# Side-chain changes in a minibinder against Microcystis Pkn1

The target is the serine/threonine-protein kinase Pkn1 from Microcystis, or possibly one domain of it.

Target sequence: MQKDRKQRWTAQQVLNALQPVGWNSPPSPQPAPAAVKKPVSPTPFTEKLPNRVTLEMVSLPAGQFLMGSPDSDSDASDDEKPPHQVKVNSFAIGKYPVTQAQYEAVMGTNPSHFKNNPQNPVENVSWNDAQAFCQKLSQITGKTYRLLTEAEWEYACRAGTTTRYYFGDDANQLGDYAWYDGNSQNTTHPVGQKKPNAWGLYDMSGNVWEWCEDNWHDSYENAPKDGSAWIKNGDDNRSLLRGGSWYSDPDGCRSAYRVSNARRDDDSISGGFRLVCGAGRTL

Starting binder, the initial reference: MEEAKQKLANLLLEHEGVELIESGEVYIFKYKEFLIALQILAKKGVISLELPSKKGFPPIYHIKPPLDDETLKEIIDVFMEIADEQYEIFYKR

The predicted pose of the binder on its target:
């Protein structure tokens, strides 16, 4: 009665037997420039990478938005609540998730599983790998590239909307905008093949989950309202993934959906990232 | 690492209903509604076993060799029990 086969090892006991989480601290992020002045609205631009690879960046305006899900939405997890108003500075954001071509041009390797097209998003990268990419790209270009904050991600995804998805509330339309479990045939697809949101961003729902900078917090109680990454307290062994993937159901593709179980050193064939270029350089 | 990865793959295939559908650097298996991904993460010195999930982010387990054959079998037996529990939670309700 003490043990049977089904209760011998819980998921936590299996994890403990395999490898302690948090063993390797994530690399320190590149320090924010101490001389950040008043924000300058970036213009859209195309970054030139090695091997004739390009990276398209879209300019987003400063603004405010309501982050999270309404308290009245009983279908939304408590970790999407309370809804709170967030002020977001202007920034340049990648038009697409980072592609395998872009990742290989910068890092010299392609960790991805689904390699049928180099314009597929990079996947099989941890939060630590994504940070290393940002550091190297910043070094190569002399600009400040980084992951999105969770607030920046949701601001960009919503593109001014308050609906479940940036195209509305009807999940039957999801296949026009996203690669998800209903249409992906269990693989990633080249970026930009679905319809964009109102701000011209592609694959903000589906294709790959996208890493964000923030530590995990179980709710938005006391969350920052200035668009900054939420790194005070919370779980610094976990970070945020947003947007859903080629394997996600429609619920995981909602603008407000948050992943609660992604460790920073996890490598998934469903997980990738998107870039921000901050105001570190005036163009 | 390659020997341990192959032993884990063979152990997965001993479970009823597990089917290998891709091989190479990452092995992909089908089991019920799941895809199971098995790969070596050489940079981290571990074997990764991923259970893709339509709800949330996939559970991922890192296996650090060397481990004896009995331990490898127990790891796979427990992993498959977790897969069955996930199926009951998300797909039979």
């Amino acid at each position: 009665m003490q043990k049977d086969r089904k209760q011998r090892w819980t998921a936590q006991q299996v994890l403990n037997a395999l490898q302690p989480v948090g063993w390797n601290s994530p690399p320190s992020p590149q320090p924010a420039p101490a001389a950040v002045k008043k924000p300058v609205s970036p213009t859209p631009f195309t970054e030139k990478l090695p091997n004739r690879v390009t990276l398209e960046m879209v300019s987003l305006p400063a603004g405010q938005f309501l982050m999270g899900s309404p308290d009245s939405d009983s279908d939304a997890s408590d970790d999407e609540k309370p809804p709170h108003q967030v002020k977001v500075n202007s920034f340049a954001i990648g038009k697409y998730p980072v592609t395998q071509a872009q990742y290989e041009a910068v890092m010299g390797t392609n960790p991805s599983h689904f390699k049928n097209n180099p314009q597929n998003p990079v996947e099989n990268v941890s939060w630590n790998d994504a940070q290393a990419f940002c550091q190297k790209l910043s070094q190569i270009t002399g600009k400040t590239y980084r992951l999105l904050t969770e607030a920046e991600w949701e601001y960009a995804c919503r593109a001014g909307t308050t609906t479940r998805y940036y195209f509305g509330d009807d999940a039957n339309q999801l296949g026009d905008y996203a690669w998800y479990d209903g249409n992906s045939q269990n693989t990633t697809h080249p970026v930009g093949q679905k319809k964009p949101n109102a701000w011209g961003l592609y694959d903000m729902s589906g294709n790959v989950w996208e890493w964000c900078e923030d530590n995990w917090h179980d709710s938005y109680e006391n969350a920052p309202k200035d668009g900054s990454a939420w790194i005070k307290n919370g779980d610094d062994n976990r970070s945020l993934l947003r947007g859903g993937s080629w394997y996600s159901d429609p619920d995981g593709c909602r603008s407000a959906y948050r992943v609660s179980n992604a460790r920073r050193d996890d490598d998934s064939i469903s997980g990738g990232f998107r870039l921000v270029c901050g105001a570190g350089r005036t163009l | 690492m390659e020997e341990a990865k192959q032993k884990l793959a063979n152990l997965l295939l001993e479970h009823e209903g597990v089917e290998l559908i891709e091989s190479g650097e990452v092995y992909i298996f089908k089991y019920k509604e799941f895809l199971i991904a098995l790969q070596i993460l050489a940079k981290k010195g571990v074997i990764s076993l991923e259970l893709p999930s339509k709800k949330g982010f996939p559970p991922i387990y890192h296996i650090k060799p060397p481990l004896d054959d009995e331990t490898l079998k127990e790891i796979i037996d427990v992993f498959m029990e977790i897969a069955d529990e996930q199926y009951e939670i998300f797909y039979k309700r």

Every structure here, and every gain, loss or tie, is a computational estimate rather than a measurement.

## Design 1: Glu22Ile

Binder Glu22, on strand 1, hydrogen-bonds to target His113. If the binder takes on Glu22Ile, its engagement with the target is predicted to be impaired. Isoleucine finds no steady partner, and its inability to make that hydrogen bond probably contributes. The starting binder remains the reference.

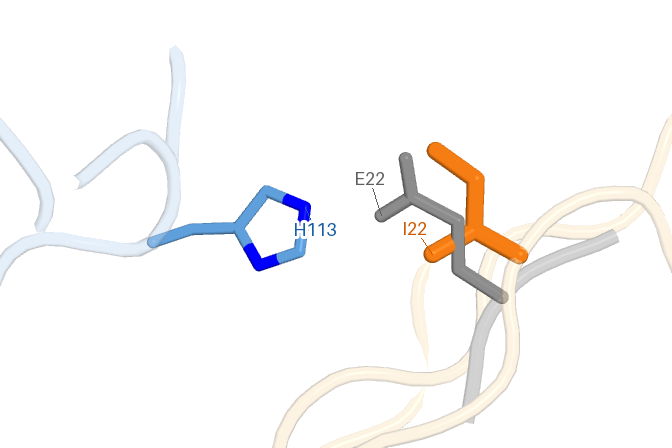
Glu22Ile beside target His113, with the old side chain gray, the new one orange and target residues blue. The close-ups each come from a single predicted structure, whose polar contacts are dashed; some don't hold up in repeat predictions, and the text doesn't count them.

## Design 2: Leu41Phe and His62Arg

Binder Leu41, on strand 3, rests against target Asp267, while His62, on strand 5, grazes target Leu18, Gln19 and Asp265. In the model, this variant looks like a worse binder than the reference. Phe41 keeps the leucine's contact. Arg62 gains a salt bridge to target Asp265 but approaches target Arg263, so repulsion may offset the gain, though either change could be responsible.

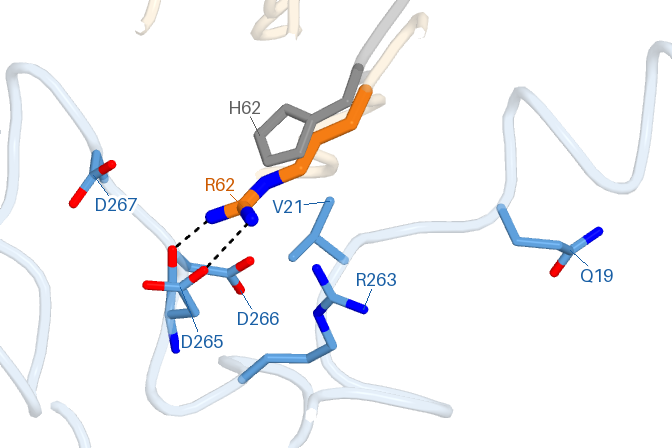
His62Arg with target Arg263, Asp265 and their neighbours.

## Design 3: Ala37Gly and Glu50Trp

Binder Ala37, on strand 3, just reaches target Ile269. Glu50, on strand 4, hydrogen-bonds to target Ser268 and the Ile269 backbone. If both changes are made, binding is expected to be far poorer. The binder cannot be placed reliably, so there are no new contacts to read. Tryptophan may crowd the site, or glycine may loosen the sheet.

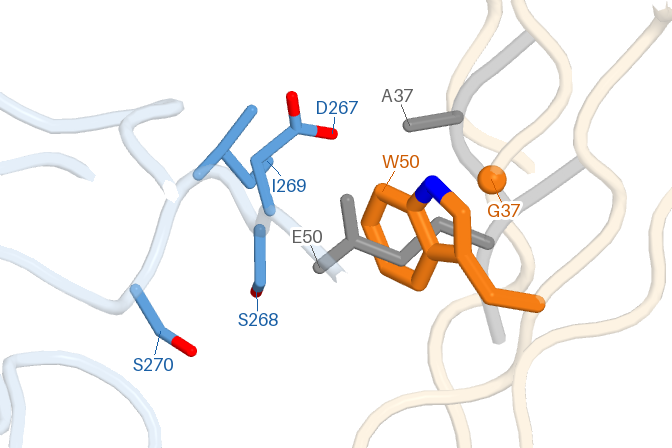
Glu50Trp and Ala37Gly with target Asp267 through Ser270.

## Design 4: Tyr61Arg

Binder Tyr61, on strand 5, lies against target Leu15. With Tyr61Arg, predicted engagement is impaired. The arginine makes no lasting contact, the binder shifts, and contacts with target Trp209 and Arg8 disappear. A charged group plausibly suits this nonpolar patch less well than a ring.

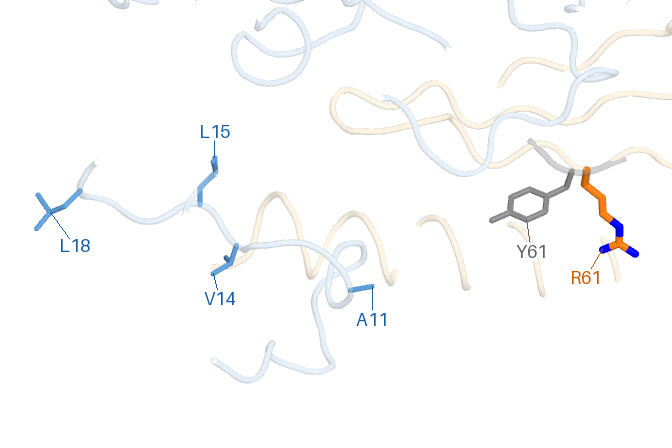
Tyr61Arg with target Ala11, Val14, Leu15 and Leu18.

## Design 5: Lys43Ile and Lys55Glu

Both lysines sit in binder loops: Lys43 has no steady partner, while Lys55 forms a salt bridge with target Asp249. The modelled variant looks like a far worse binder than the reference. Ile43 stays unengaged. Glu55 gains a backbone hydrogen bond to target Tyr257 but puts a negative charge beside Asp249. That reversal is the likelier culprit, although it is not tested alone.

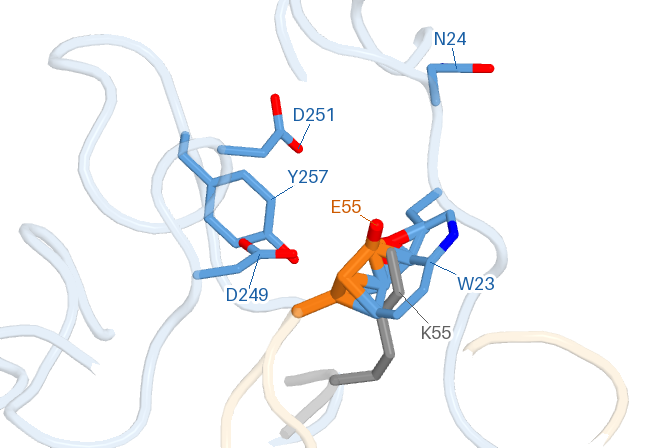
Lys55Glu with target residues including Asp249, Asp251 and Tyr257.

## Design 6: Gln39Asp and Phe57Ser

Binder Gln39, on strand 3, hydrogen-bonds to target Asn124. Phe57 reaches from a binder loop into a pocket of target Trp209, Leu241, Val259, Ala262 and Ser268. If both are changed, computed binding is far poorer. The binder moves, Asp39 switches to target His113, and Ser57 touches only target Asn261 and Ala262. Emptying a largely hydrophobic pocket is probably costly, but the aspartate may share the blame.

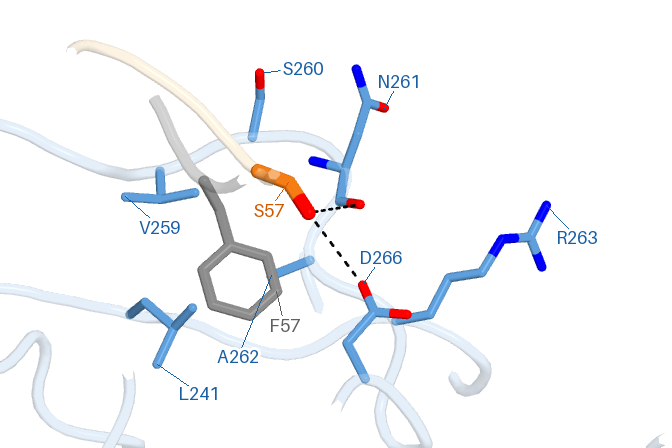
Phe57Ser with target residues including Leu241, Val259, Asn261 and Ala262.

## Design 7: Phe57Leu and Glu74Met

The same binder phenylalanine changes alongside Glu74, on helix 2, which pairs with target Arg8. If the binder takes on both changes, engagement is predicted to be severely impaired. Leu57 still meets target Leu241 but misses Trp209 and Val259, while Met74 loses the salt bridge and only brushes target Trp9. The pocket may need a ring's reach as well as hydrophobicity, though the two effects cannot be separated.

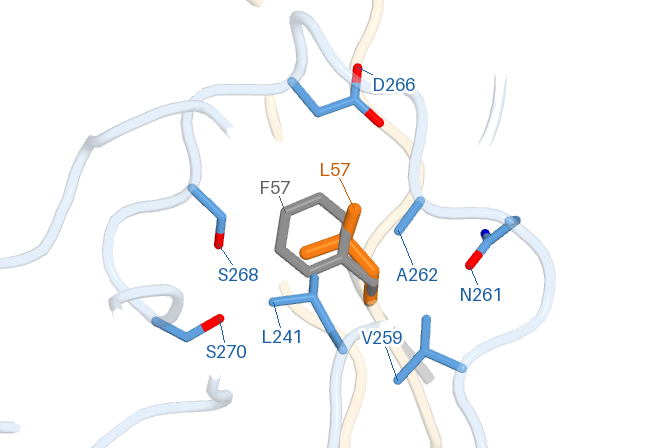
Phe57Leu with target residues including Leu241, Val259, Ala262 and Ser268.

## Design 8: Val78Tyr

Binder Val78, on helix 2, has no persistent target contact. The Val78Tyr variant looks, by prediction, like neither a better nor a worse binder than the reference, and it is not kept. Tyrosine finds no partner either. The binder shifts and gives up contacts with target Leu15 and Arg8, which suggests that these are dispensable.

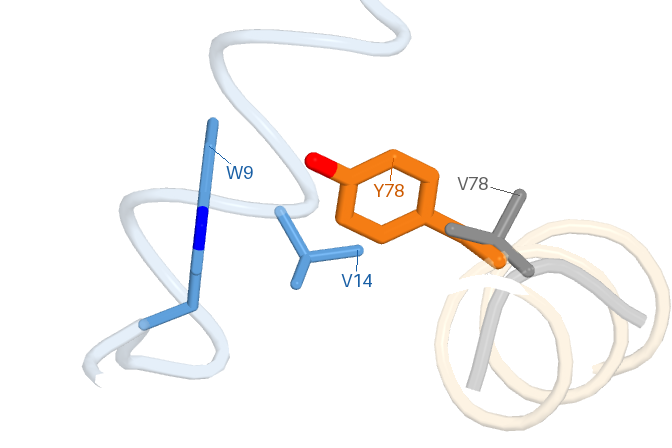
Val78Tyr with target Trp9 and Val14.

## Design 9: Glu33Lys and Glu50Gln

Binder loop residue Glu33 makes a backbone hydrogen bond to target Tyr247, and binder Glu50 holds target Ser268 and Ile269. If both are replaced, binding is expected to be much poorer. Lys33 preserves the backbone bond. In a shifted pose, Gln50 keeps Ser268 but trades Ile269 for the backbone of target Asp267. Altered charge or geometry may matter, but these modest rearrangements do not explain so large a drop.

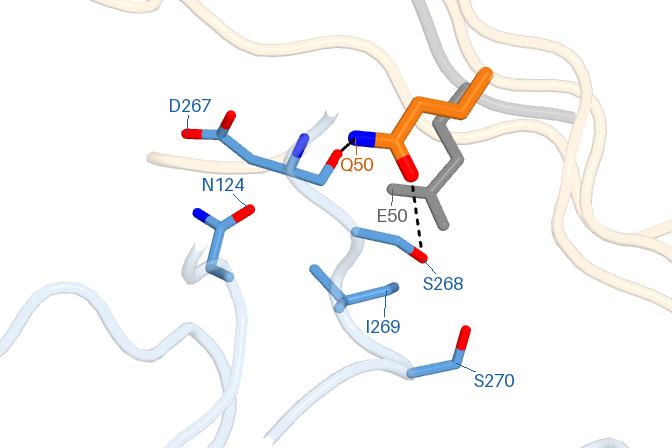
Glu50Gln with target Asn124 and Asp267 through Ser270.

## Design 10: Phe57Pro

Here binder Phe57, which fills the pocket and makes a backbone hydrogen bond to target Asn261, changes alone. With proline there, modelled engagement is greatly impaired. The binder shifts, and Pro57 touches only target Ser260. Proline lacks both the aromatic ring and a backbone NH, and it constrains the loop, so packing and backbone geometry probably suffer together.

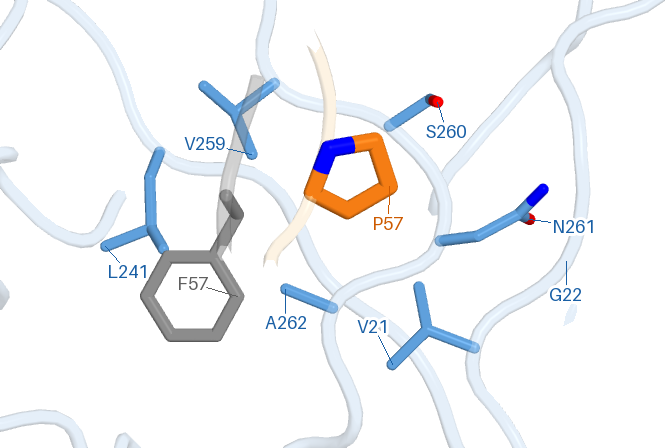
Phe57Pro with target residues including Leu241, Val259, Ser260 and Asn261.

## Design 11: Ile60Tyr

Binder Ile60, on strand 5, sits against target Asp266 and Ser268. The computed Ile60Tyr variant looks like a far worse binder than the reference. No dependable arrangement of the complex emerges. Perhaps the space against this target loop is too tight for tyrosine.

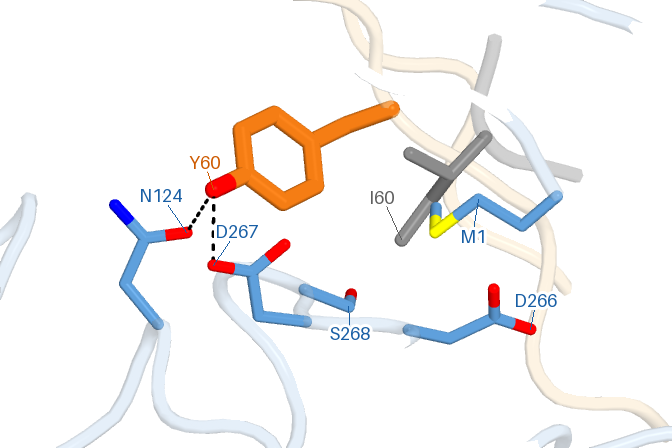
Ile60Tyr with target residues including Asp266, Asp267 and Ser268.

## Design 12: Glu85Ala

Binder Glu85, on helix 2, makes no steady contact with the target. If Glu85Ala is made, binding is predicted to be better, and this design becomes the reference. Alanine makes no contact either, and interactions with target Asn186, Tyr257 and Arg8 lapse elsewhere, so the contacts do not explain the gain. Alanine may stabilize the helix, or removing a negative charge may help against an aspartate-rich site.

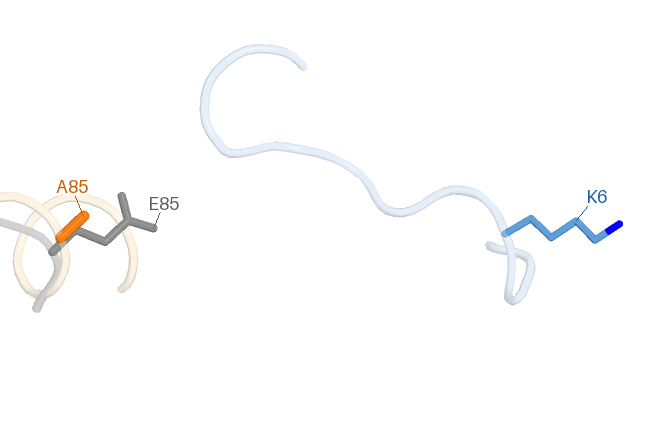
Glu85Ala with target Lys6.

## Design 13: Pro58Leu and Ile82Phe

Binder loop residue Pro58 skims target Asn261, Ser268 and Ser270, while Ile82, on helix 2, has no steady partner. If the new reference takes on both changes, engagement is expected to be badly impaired. The binder's placement becomes uncertain. One possibility is that proline shapes the loop that presents binder Phe57 to its pocket.

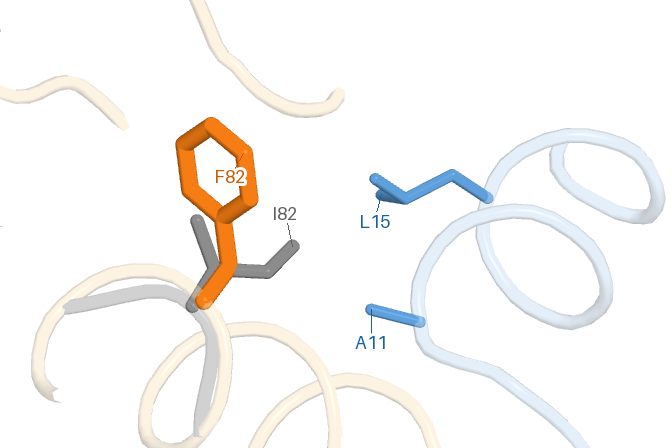
Ile82Phe with target Ala11 and Leu15, the variant superimposed on the earlier design's pose.

## Design 14: Ile82Phe

The unengaged binder Ile82 now changes alone. This variant looks like a worse binder than the reference in the prediction, and is set aside. Phe82 gains no stable contact, yet the pose shifts, perhaps because the ring disturbs the binder's own packing. The drop is smaller than with the pair, suggesting that Pro58Leu adds harm of its own.

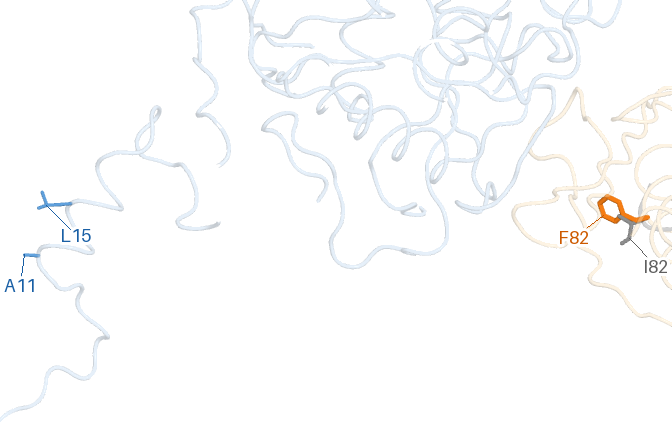
Ile82Phe with target Ala11 and Leu15.

## Design 15: Pro52Tyr and Phe57Tyr

Binder Pro52, on strand 4, leans on target Tyr247, and binder Phe57 occupies its pocket, also touching target Asp266 in this reference. If both become tyrosine, predicted binding is better, and both are kept.

Tyr52 spreads across target Tyr247, Ser268, Ile269 and Ser270 and hydrogen-bonds to the Ile269 backbone. Tyr57 retains the pocket contacts, adds packing against target Asn261 and hydrogen-bonds to Ser268. As the pose adjusts, binder Glu50 releases Ser268 and Ile269. The tyrosines seem to take over its polar role while covering more surface, but neither can be credited alone.

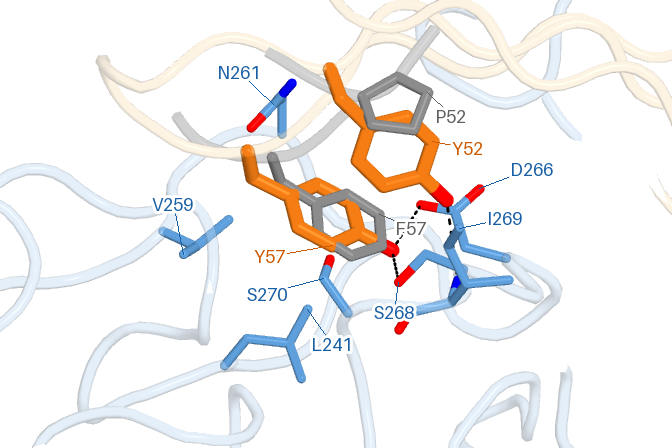
Phe57Tyr and Pro52Tyr with target residues including Leu241, Val259, Ser268 and Ile269.

## Pro52Tyr, Phe57Tyr and Glu85Ala together

Design 15 is the best overall. It carries these three changes and is predicted to bind far better than the starting binder, with a confidently modelled interface.

Final sequence: MEEAKQKLANLLLEHEGVELIESGEVYIFKYKEFLIALQILAKKGVISLELYSKKGYPPIYHIKPPLDDETLKEIIDVFMEIADAQYEIFYKR

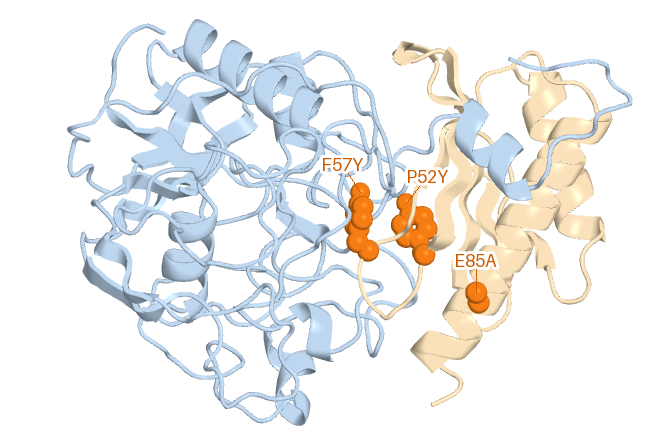
The final complex, with the target pale blue, the binder pale orange and the changed side chains as orange spheres.

The predictions favor an aromatic ring at binder position 57, in the target pocket lined by Trp209, Leu241 and Val259, with paired tyrosines at 52 and 57 the best combination tried. Around them, they favor keeping binder Pro58, a compact Ile60 against target Asp266 and Ser268, a hydrogen-bonding Glu22 for target His113, and a positive Lys55 for target Asp249. Binder Leu35 against target Trp246 and Tyr247, and binder Lys44 and Lys54 beside target aspartates, also form part of the interface, though none is varied. Away from the contacts, alanine is preferred to glutamate at binder position 85.

On the binder, the predictions disfavor proline at 57, aromatic bulk at 60 or 82, isoleucine at 22 and arginine at 61. Less directly, the paired changes warn against smaller side chains at 57, tryptophan or glutamine at 50, and like charges facing target Asp249 or Arg263.